Our target is a bacterial DUF433 domain-containing protein: MNMNPIIKHISVNPNVCFGKPCIHGTRIWVSLILDFLANGTTIQEILEEYPQLSMEDIYAVFAYGAEMSRQRYVELPFEVVA

Our starting binder is an antibody Fv: VH: QVQLVQSGAEVKKPGSSVKVSCKASGGSFSYSAVSWVRQAPGQGLEWMGWILSGYDMDNYAQKFQGRVIITADESSNTAYMELNSLKSEDTAVYYCAKAQNLGRNNFNPSIDLLFPIWGQGTMVTVSS VL: DIVLTQTPLSLPVSLGDQASISCRSSQSLLRSNRKNYLHWYLQKPGQSPKLLIYKVSNRLSGVPDRFSGSGSGTDFTLKISRVEAEDLGVYFCSQATRSKIITFGAGTKLELK

Modelled complex:
């Protein structure tokens, strides 16, 4: 059985990330990678600026985002605040 | 239009600490790096450090490592720079500078550490 | 650490002169995306630094077209085609590396003869 790519590359460590998903072995939050991409930063730019990251880490970030968006669709009620 | 307003001038004794504030108006520190830069009288610009507080990221110039602490309070939209163990050589104008994404949108961080927006500067004088 | 060396340190001019300021980096600033992360600031007397040009040649909005930047790798130049009184002050080049260390050149003072 192959390991889930998310588990292999993304971890939560209270002492390092304080409950936020991070790239395993780094202090780099998954949300930072996603926000860079949302702002139009290319994967190549990210890997150049953060040489501790690999392309497989980026694939894991995408897989994490997909998993999170599927959980949002698991029939949770939509509530409008205000 | 983002503006950065810094706290007022301070006179300090050697061995003490100073904490300079930098409040943003018309914008936010939440997804933007804030950098602190100082300028001794008649001298050039000296980068001290930056933080990206929404992501718990920072970096400090080696010269200031262990003496400077940069923080931000997102609820008050204010960044702070604290410099400890002051010496006469720390007499300078201290500037905060905010990164701005010159790309697609202003709410997500830019990987570019590019600082178009500067505070007015805070004079810190260290004398016995 | 990357060191930025500016020349000259002082540049006396007459109004209307062309001015040229050099910034040399101890390491290449060219990234794999073919961009150089070298920026130019102007600090007028008594004022905070102001960004003029980012990533070598991009003028910030409101910066006159008499300012131009060029260069790649380790050698960069800021030119002013016709110096005006409002251009006087100290020019700094700046960079940030992948290690996210920011450095400034020592500055070039553009001043009247």
């Amino acid at each position: 059985m192959n390991m889930n790519p998310i588990i292999k590359h993304i971890s939560v460590n209270p002492n390092v990330c304080f409950g936020k998903p991070c790239i395993h072995g780094t202090r780099i939050w998954v949300s930072l990678i996603l926000d860079f991409l949302a702002n139009g930063t290319t994967i190549q730019e990210i890997l150049e600026e953060y040489p501790q990251l690999s392309m497989e880490d980026i694939y894991a970030v995408f897989a994490y985002g997909a998993e999170m968006s599927r959980q949002r669709y698991v029939e949770l009620p939509f509530e409008v605040v205000a | 239009q983002v503006q950065l307003v810094q706290s007022g001038a301070e006179v300090k004794k050697p061995g003490s600490s100073v904490k300079v504030s930098c409040k943003a108006s018309g914008g936010s520190f939440s997804y933007s790096a804030v950098s602190w830069v100082r300028q001794a009288p008649g001298q050039g610009l000296e980068w001290m450090g930056w933080i990206l507080s929404g992501y718990d990221m920072d970096n400090y110039a080696q010269k200031f490592q262990g003496r400077v602490i940069i923080t931000a309070d997102e609820s008050s939209n204010t960044a702070y720079m604290e410099l400890n163990s002051l010496k006469s050589e720390d007499t300078a104008v201290y500037y905060c500078a905010k990164a701005q994404n010159l790309g697609r949108n202003n709410f997500n961080p830019s990987i570019d550490l590019l600082f178009p927006i500067w505070g007015q500067g805070t004079m810190v004088t260290v004398s016995s | 650490d990357i060191v930025l060396t500016q020349t000259p340190l002082s540049l006396p001019v007459s109004l209307g002169d062309q001015a040229s300021i050099s910034c040399r980096s101890s390491q290449s600033l060219l990234r794999s995306n073919r961009k150089n992360y070298l920026h130019w600031y102007l600090q007028k007397p008594g004022q905070s630094p102001k960004l003029l040009i980012y990533k070598v040649s991009n003028r910030l909005s409101g910066v006159p077209d008499r300012f131009s930047g060029s260069g790649s790798g380790t050698d960069f130049t800021l030119k002013i085609s016709r110096v005006e009184a409002e251009d006087l002050g100290v020019y700094f080049c700046s960079q940030a590396t992948r290690s996210k260390i920011i450095t400034f050149g020592a500055g070039t003072k553009l001043e009247l003869k």

The site is largely helical. On one side, target Leu32 and Phe36 lie beside Asp35 and Asn39, facing the VH loops. On the other, target Glu45, Glu48 and Glu49 form an acidic patch facing VL. Each chain is numbered sequentially, and binder residues are marked VH or VL. Every structure and outcome here is computed, with no experiment behind it. We compare each mutant with the parent, the best design so far.

We begin with histidine in place of VH Gly54, lysine for VH Tyr55, glycine for VH Pro109 and lysine for VL Ser32. If tested, this mutant should come out far behind the parent. No reliable complex emerges. VH Tyr55 and Pro109 both rest against target Asp35 in the parent, so losing their rings may matter.

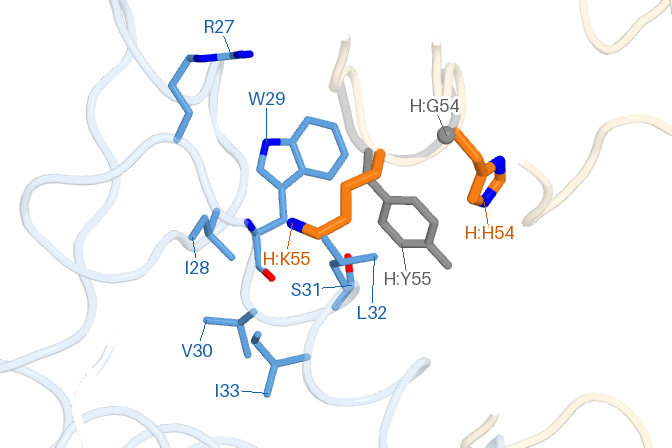
VH Lys55 and His54, overlaid on the parent's pose near target Trp29, Ser31 and Leu32, with old side chains gray, new ones orange and the target blue. The close-ups each come from a single predicted structure, whose polar contacts are dashed; the text counts only contacts that most of the models share.

The mutant with methionine in place of VH Tyr55, lysine for VH Arg104, tyrosine for VH Asn105 and aspartate for VH Asn108 is predicted to bind much more weakly. Its placement is uncertain, but methionine cannot reproduce tyrosine's hydrogen bond to target Asp35, which may also repel the new aspartate.

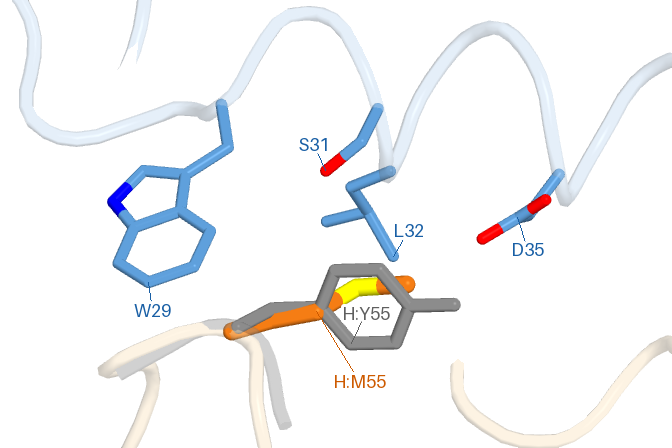
VH Met55, overlaid on the parent's pose near target Leu32 and Asp35.

Histidine in place of VL Tyr37, in CDR-L1, gives a predicted affinity gain, and we carry it forward. The old ring grazes target Glu45, the new one Glu49, while hydrogen bonds to target Arg27 and Glu45 disappear elsewhere. These contacts don't explain the gain.

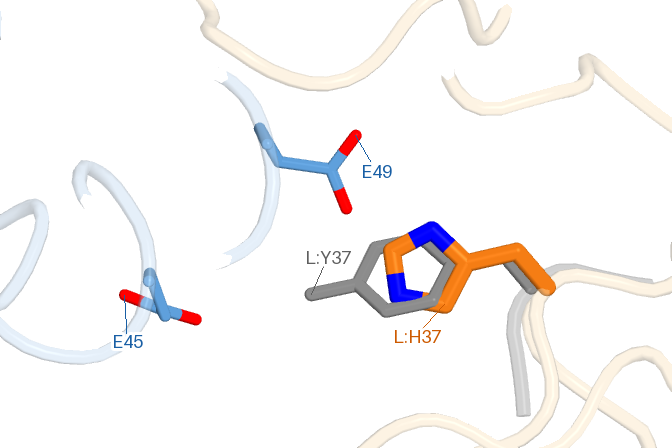
VL His37 with target Glu45 and Glu49.

With isoleucine in place of VL Arg31, modelled binding is reduced. Arginine lies against target Glu48 and forms a salt bridge with Glu49, whereas isoleucine only brushes Glu48. The acidic patch seems to want that positive charge.

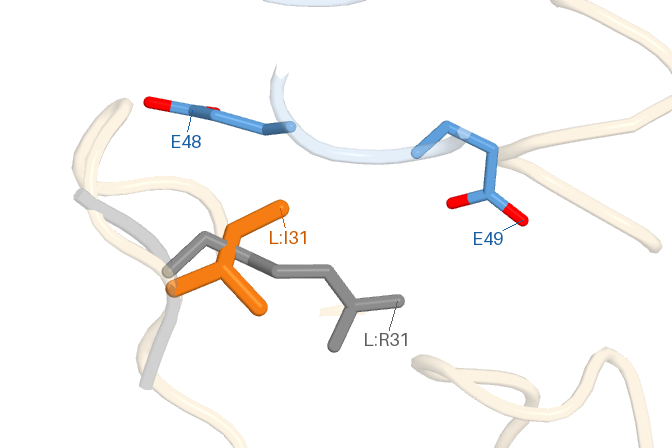
VL Ile31 with target Glu48 and Glu49.

A binder with glycine in place of VH Asn106 is predicted to be comparable to the parent, which we keep. Neither residue at this CDR-H3 position steadily touches the target.

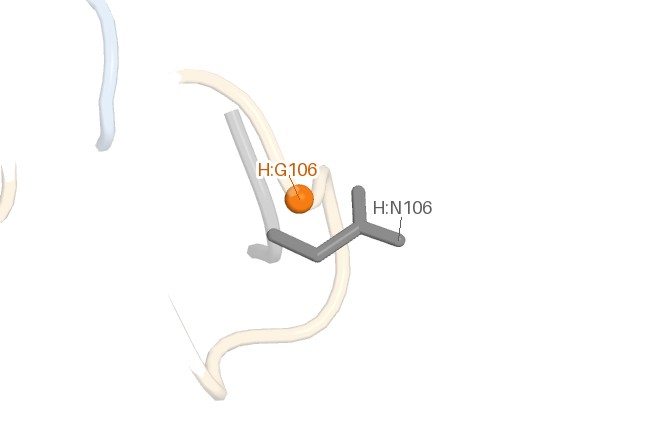
VH Gly106, with no target residue near enough to draw.

Next comes glycine in place of VH Asp56, in CDR-H2. Predicted affinity is maintained, and the parent stays. Packing against target Phe18 and Trp29 fades to a light touch, so it appears dispensable.

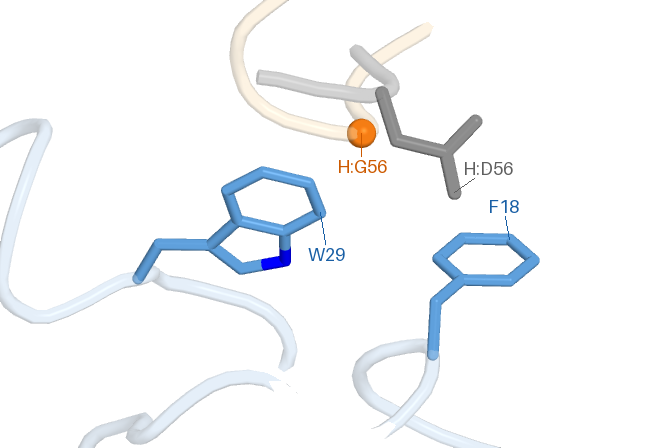
VH Gly56 with target Phe18 and Trp29.

If we test tyrosine in place of VH Leu52, leucine for VH Asn101, arginine for VH Ser110 and tyrosine for VL Ser32, the mutant should trail far behind. It finds no convincing fit. The swaps remove side chains that hydrogen-bond to target Asn39 and Glu48, and their bulk may crowd the interface.

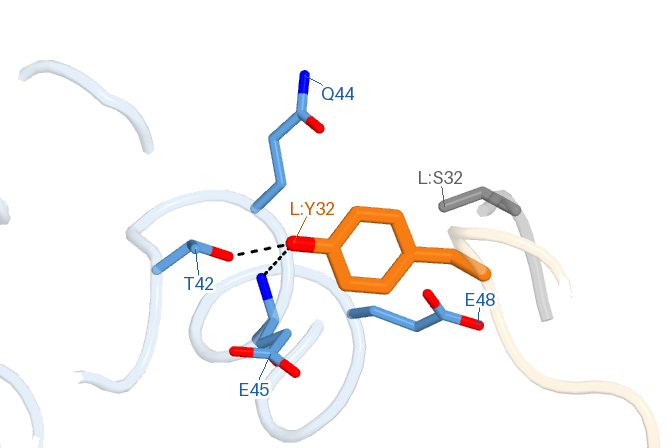
VL Tyr32 with target Gln44, Glu45 and Glu48.

Isoleucine in place of VH Leu52 is predicted to give much weaker binding. Leucine only grazes target Leu32, and isoleucine makes no lasting contact. Yet VH Pro109 loses its backbone hydrogen bond to target Asn39, and VH Ile111 stops packing against target Ile46 and Tyr50. Perhaps branching nearer the backbone displaces CDR-H3.

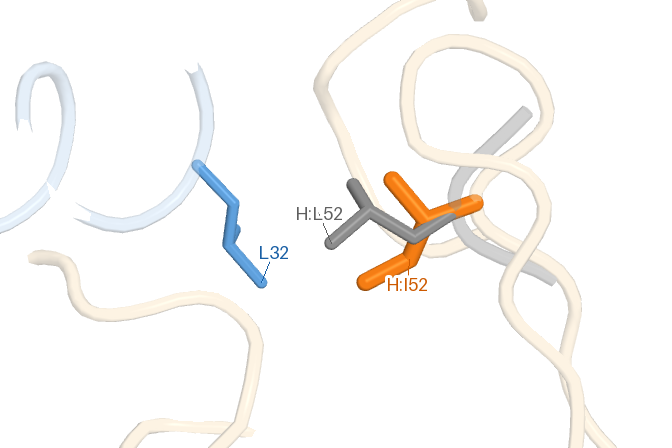
VH Ile52 with target Leu32.

Alanine in place of VH Gly54, glutamate for VH Asn106, leucine for VH Asn108 and threonine for VL Ile101 give predicted parity, so the parent stays. Leucine covers target Asp35, Ala38 and Asn39, where asparagine only skimmed Asn39, but VL Arg98 loses its salt bridge to target Glu48. Gains and losses may cancel.

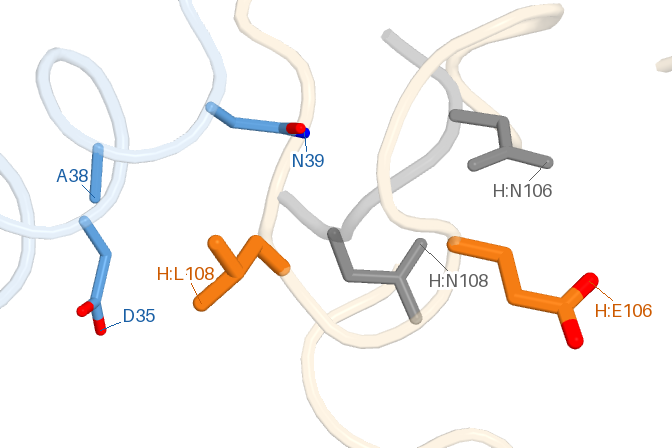
VH Leu108 and Glu106 with target Asp35, Ala38 and Asn39.

With serine in place of VH Asp58, glycine for VH Arg104, tyrosine for VH Phe107 and proline for VH Asn108, modelled binding is improved. This becomes the parent. Phenylalanine offered only a backbone hydrogen bond to target Asn39; tyrosine, with its added hydroxyl, lies against target Asp35 and hydrogen-bonds to it. Proline settles on target Ala38 and Asn39 and may stiffen the loop. The other two positions make no steady contact, though we cannot apportion credit.

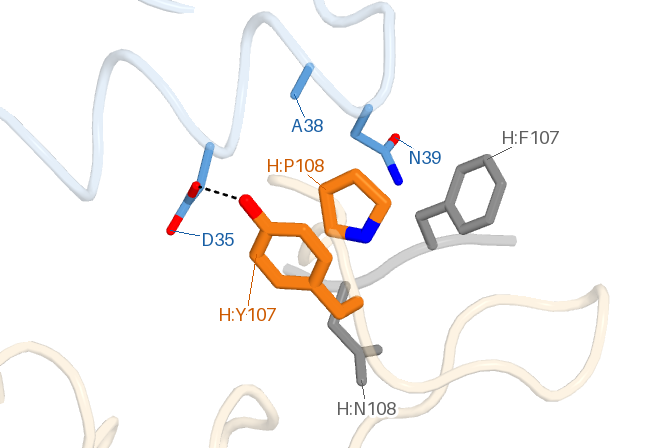
VH Pro108 and Tyr107 with target Asp35, Ala38 and Asn39.

A binder with arginine in place of VH Tyr55, phenylalanine for VH Tyr107, leucine for VH Pro109 and threonine for VL Ser32 is expected to be far weaker. We get no trustworthy structure, but both tyrosines that hydrogen-bond to target Asp35 are gone, a plausible cost.

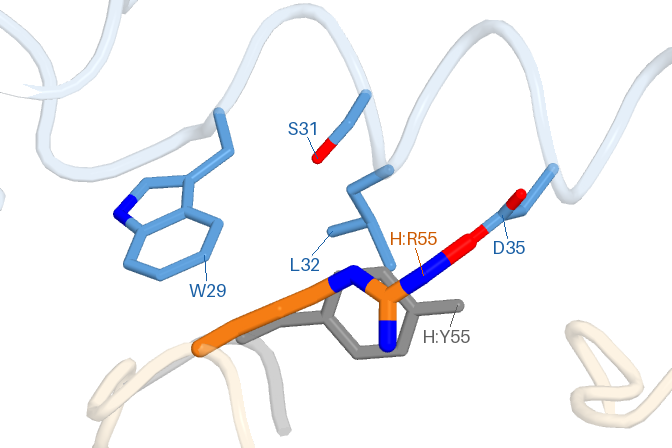
VH Arg55 with target Trp29, Ser31, Leu32 and Asp35.

Now take lysine in place of VH Tyr55, tyrosine for VH Pro109, methionine for VH Ser110 and asparagine for VL Arg31. Predicted affinity worsens sharply, and the binding mode is unresolved. Disrupted packing around target Asp35 and Phe36 could contribute, as could losing arginine's salt bridge to target Glu49.

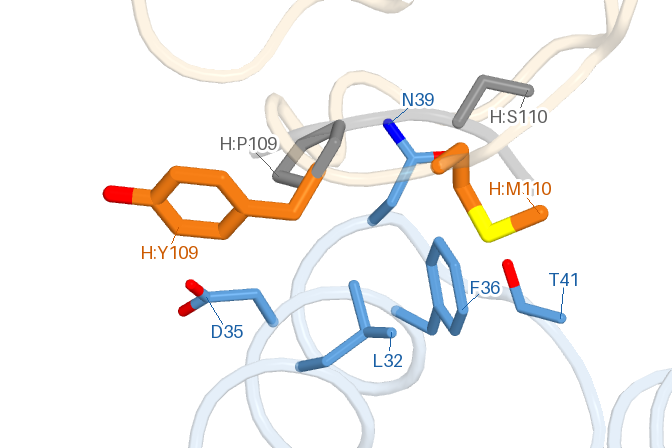
VH Tyr109 and Met110, overlaid on the parent's pose near target Asp35, Phe36 and Asn39.

If valine in place of VH Pro108 is tested, it should finish far behind the parent. Valine still meets target Asn39, but without proline's backbone hydrogen bond, and it trades target Ala38 for Asp35. Meanwhile VH Tyr107 loses its hold on that aspartate, suggesting that proline positions its neighbor.

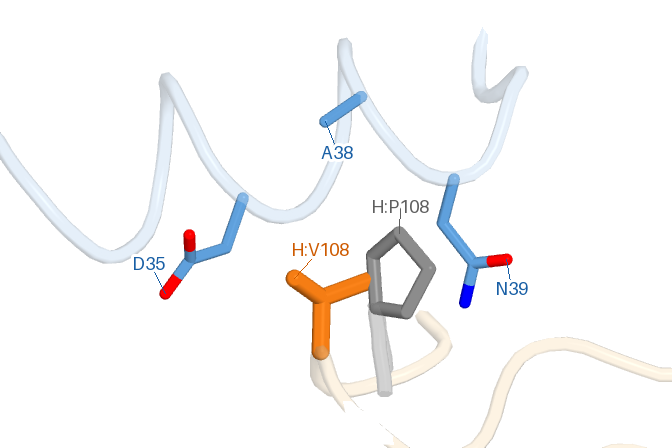
VH Val108 with target Asp35, Ala38 and Asn39.

The mutant with arginine in place of VH Pro108, alanine for VH Pro109 and aspartate for VH Ser110 is expected to bind more weakly. Arginine lies on target Asp35 instead of Ala38 and Asn39, alanine keeps target Phe36 but loses Asp35, and the new aspartate makes only glancing contact. Again VH Tyr107 loses its hydrogen bond, possibly through a change in loop shape.

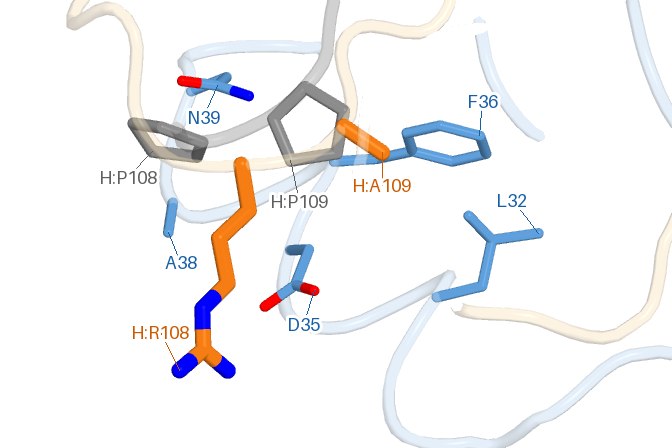
VH Ala109 and Arg108 with target Asp35, Phe36 and Asn39.

Valine in place of VH Phe29, arginine for VH Tyr31 and glycine for VH Asp56 give a predicted affinity gain, and we keep all three. In CDR-H1, arginine forms a salt bridge with target Asp35, which tyrosine hardly reached. That charge pair is the likeliest explanation, though untested alone: VH position 29 makes no steady contact, and the glycine swap was neutral earlier.

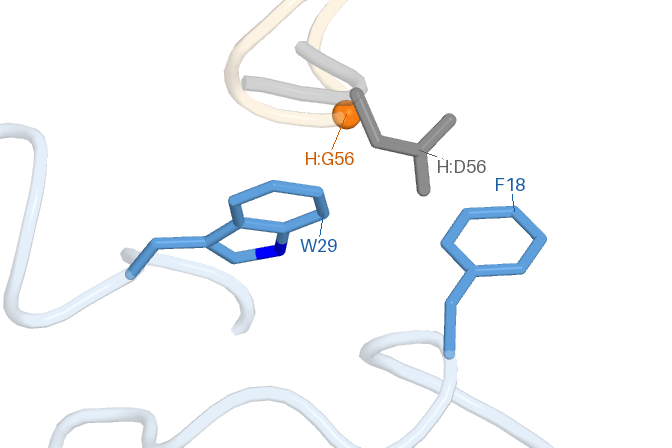
VH Gly56 with target Phe18 and Trp29.

With glycine in place of VH Asn106, alanine for VL Leu60 and asparagine for VL Arg98, modelled binding is greatly reduced. The first two positions don't engage the target. In CDR-L3, arginine's packing and salt bridge with target Glu48 give way to a hydrogen bond to its backbone, making the lost arginine our main suspect.

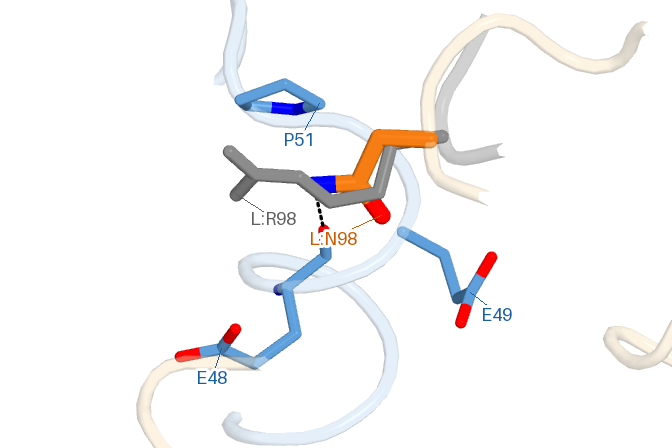
VL Asn98 with target Glu48, Glu49 and Pro51.

A binder with methionine in place of VH Ile111 is predicted to be weaker. Isoleucine nestles among target Phe36, Thr41, Ile46, Glu49 and Tyr50. Methionine keeps most of these but exchanges Tyr50 for Glu45, so the compact, branched shape seems to fit better.

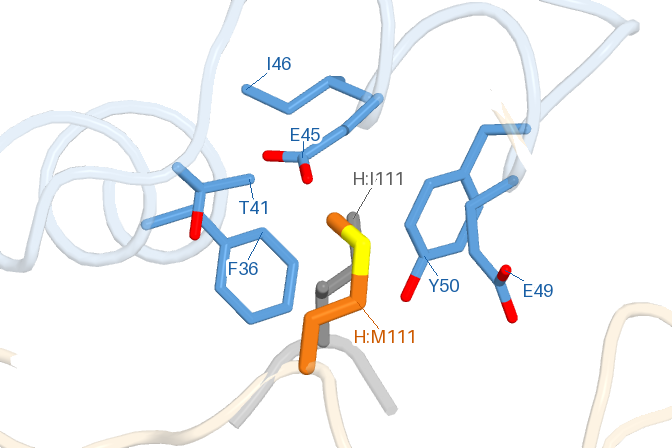
VH Met111 with target Phe36, Glu45, Ile46 and Tyr50.

Consider glycine in place of VH Tyr55, glycine for VH Asn105 and serine for VH Pro109. Predicted affinity worsens greatly. The smaller residues give up packing on target Ser31, Leu32, Asp35, Phe36 and Asn39, and both tyrosine hydrogen bonds to Asp35 vanish as VH Tyr107 also lets go. Probably too little remains to grip this helix.

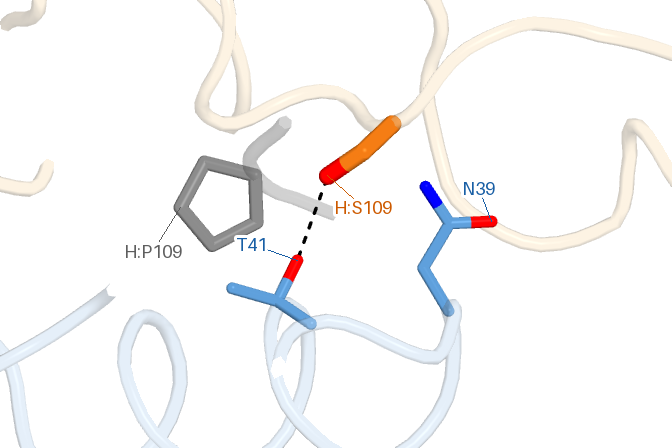
VH Ser109 near target Asn39 and Thr41, with the parent overlaid on the new pose.

The best design therefore carries VH Val29, Arg31, Gly56, Ser58, Gly104, Tyr107 and Pro108, plus VL His37. It is predicted to bind far better than the start, with a confidently modelled interface.

Here is its sequence: VH: QVQLVQSGAEVKKPGSSVKVSCKASGGSVSRSAVSWVRQAPGQGLEWMGWILSGYGMSNYAQKFQGRVIITADESSNTAYMELNSLKSEDTAVYYCAKAQNLGGNNYPPSIDLLFPIWGQGTMVTVSS VL: DIVLTQTPLSLPVSLGDQASISCRSSQSLLRSNRKNHLHWYLQKPGQSPKLLIYKVSNRLSGVPDRFSGSGSGTDFTLKISRVEAEDLGVYFCSQATRSKIITFGAGTKLELK

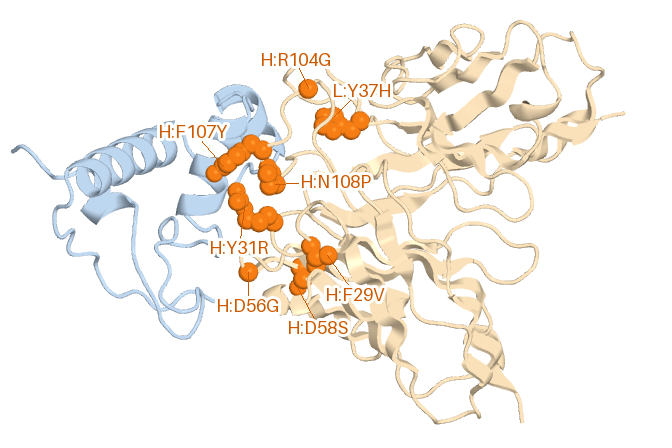
The final complex, target pale blue and binder pale orange, with side chains changed from the start as orange spheres.

So what does this target want? The predictions favor surrounding its Asp35 with hydrogen-bonding rings, VH Tyr55 and Tyr107, and a positive charge, VH Arg31. They favor prolines at VH 108 and 109 beside target Phe36 and Asn39, and a compact hydrophobic isoleucine at VH 111. Opposite target Glu48 and Glu49, they favor the basic VL Arg31, Arg98 and Lys100, with the small, polar VL Ser32. They argue against neutralizing those VL arginines, stripping the rings from the VH contact loops, or assuming a conservative swap is safe, since even isoleucine in place of VH Leu52 brings a large predicted loss.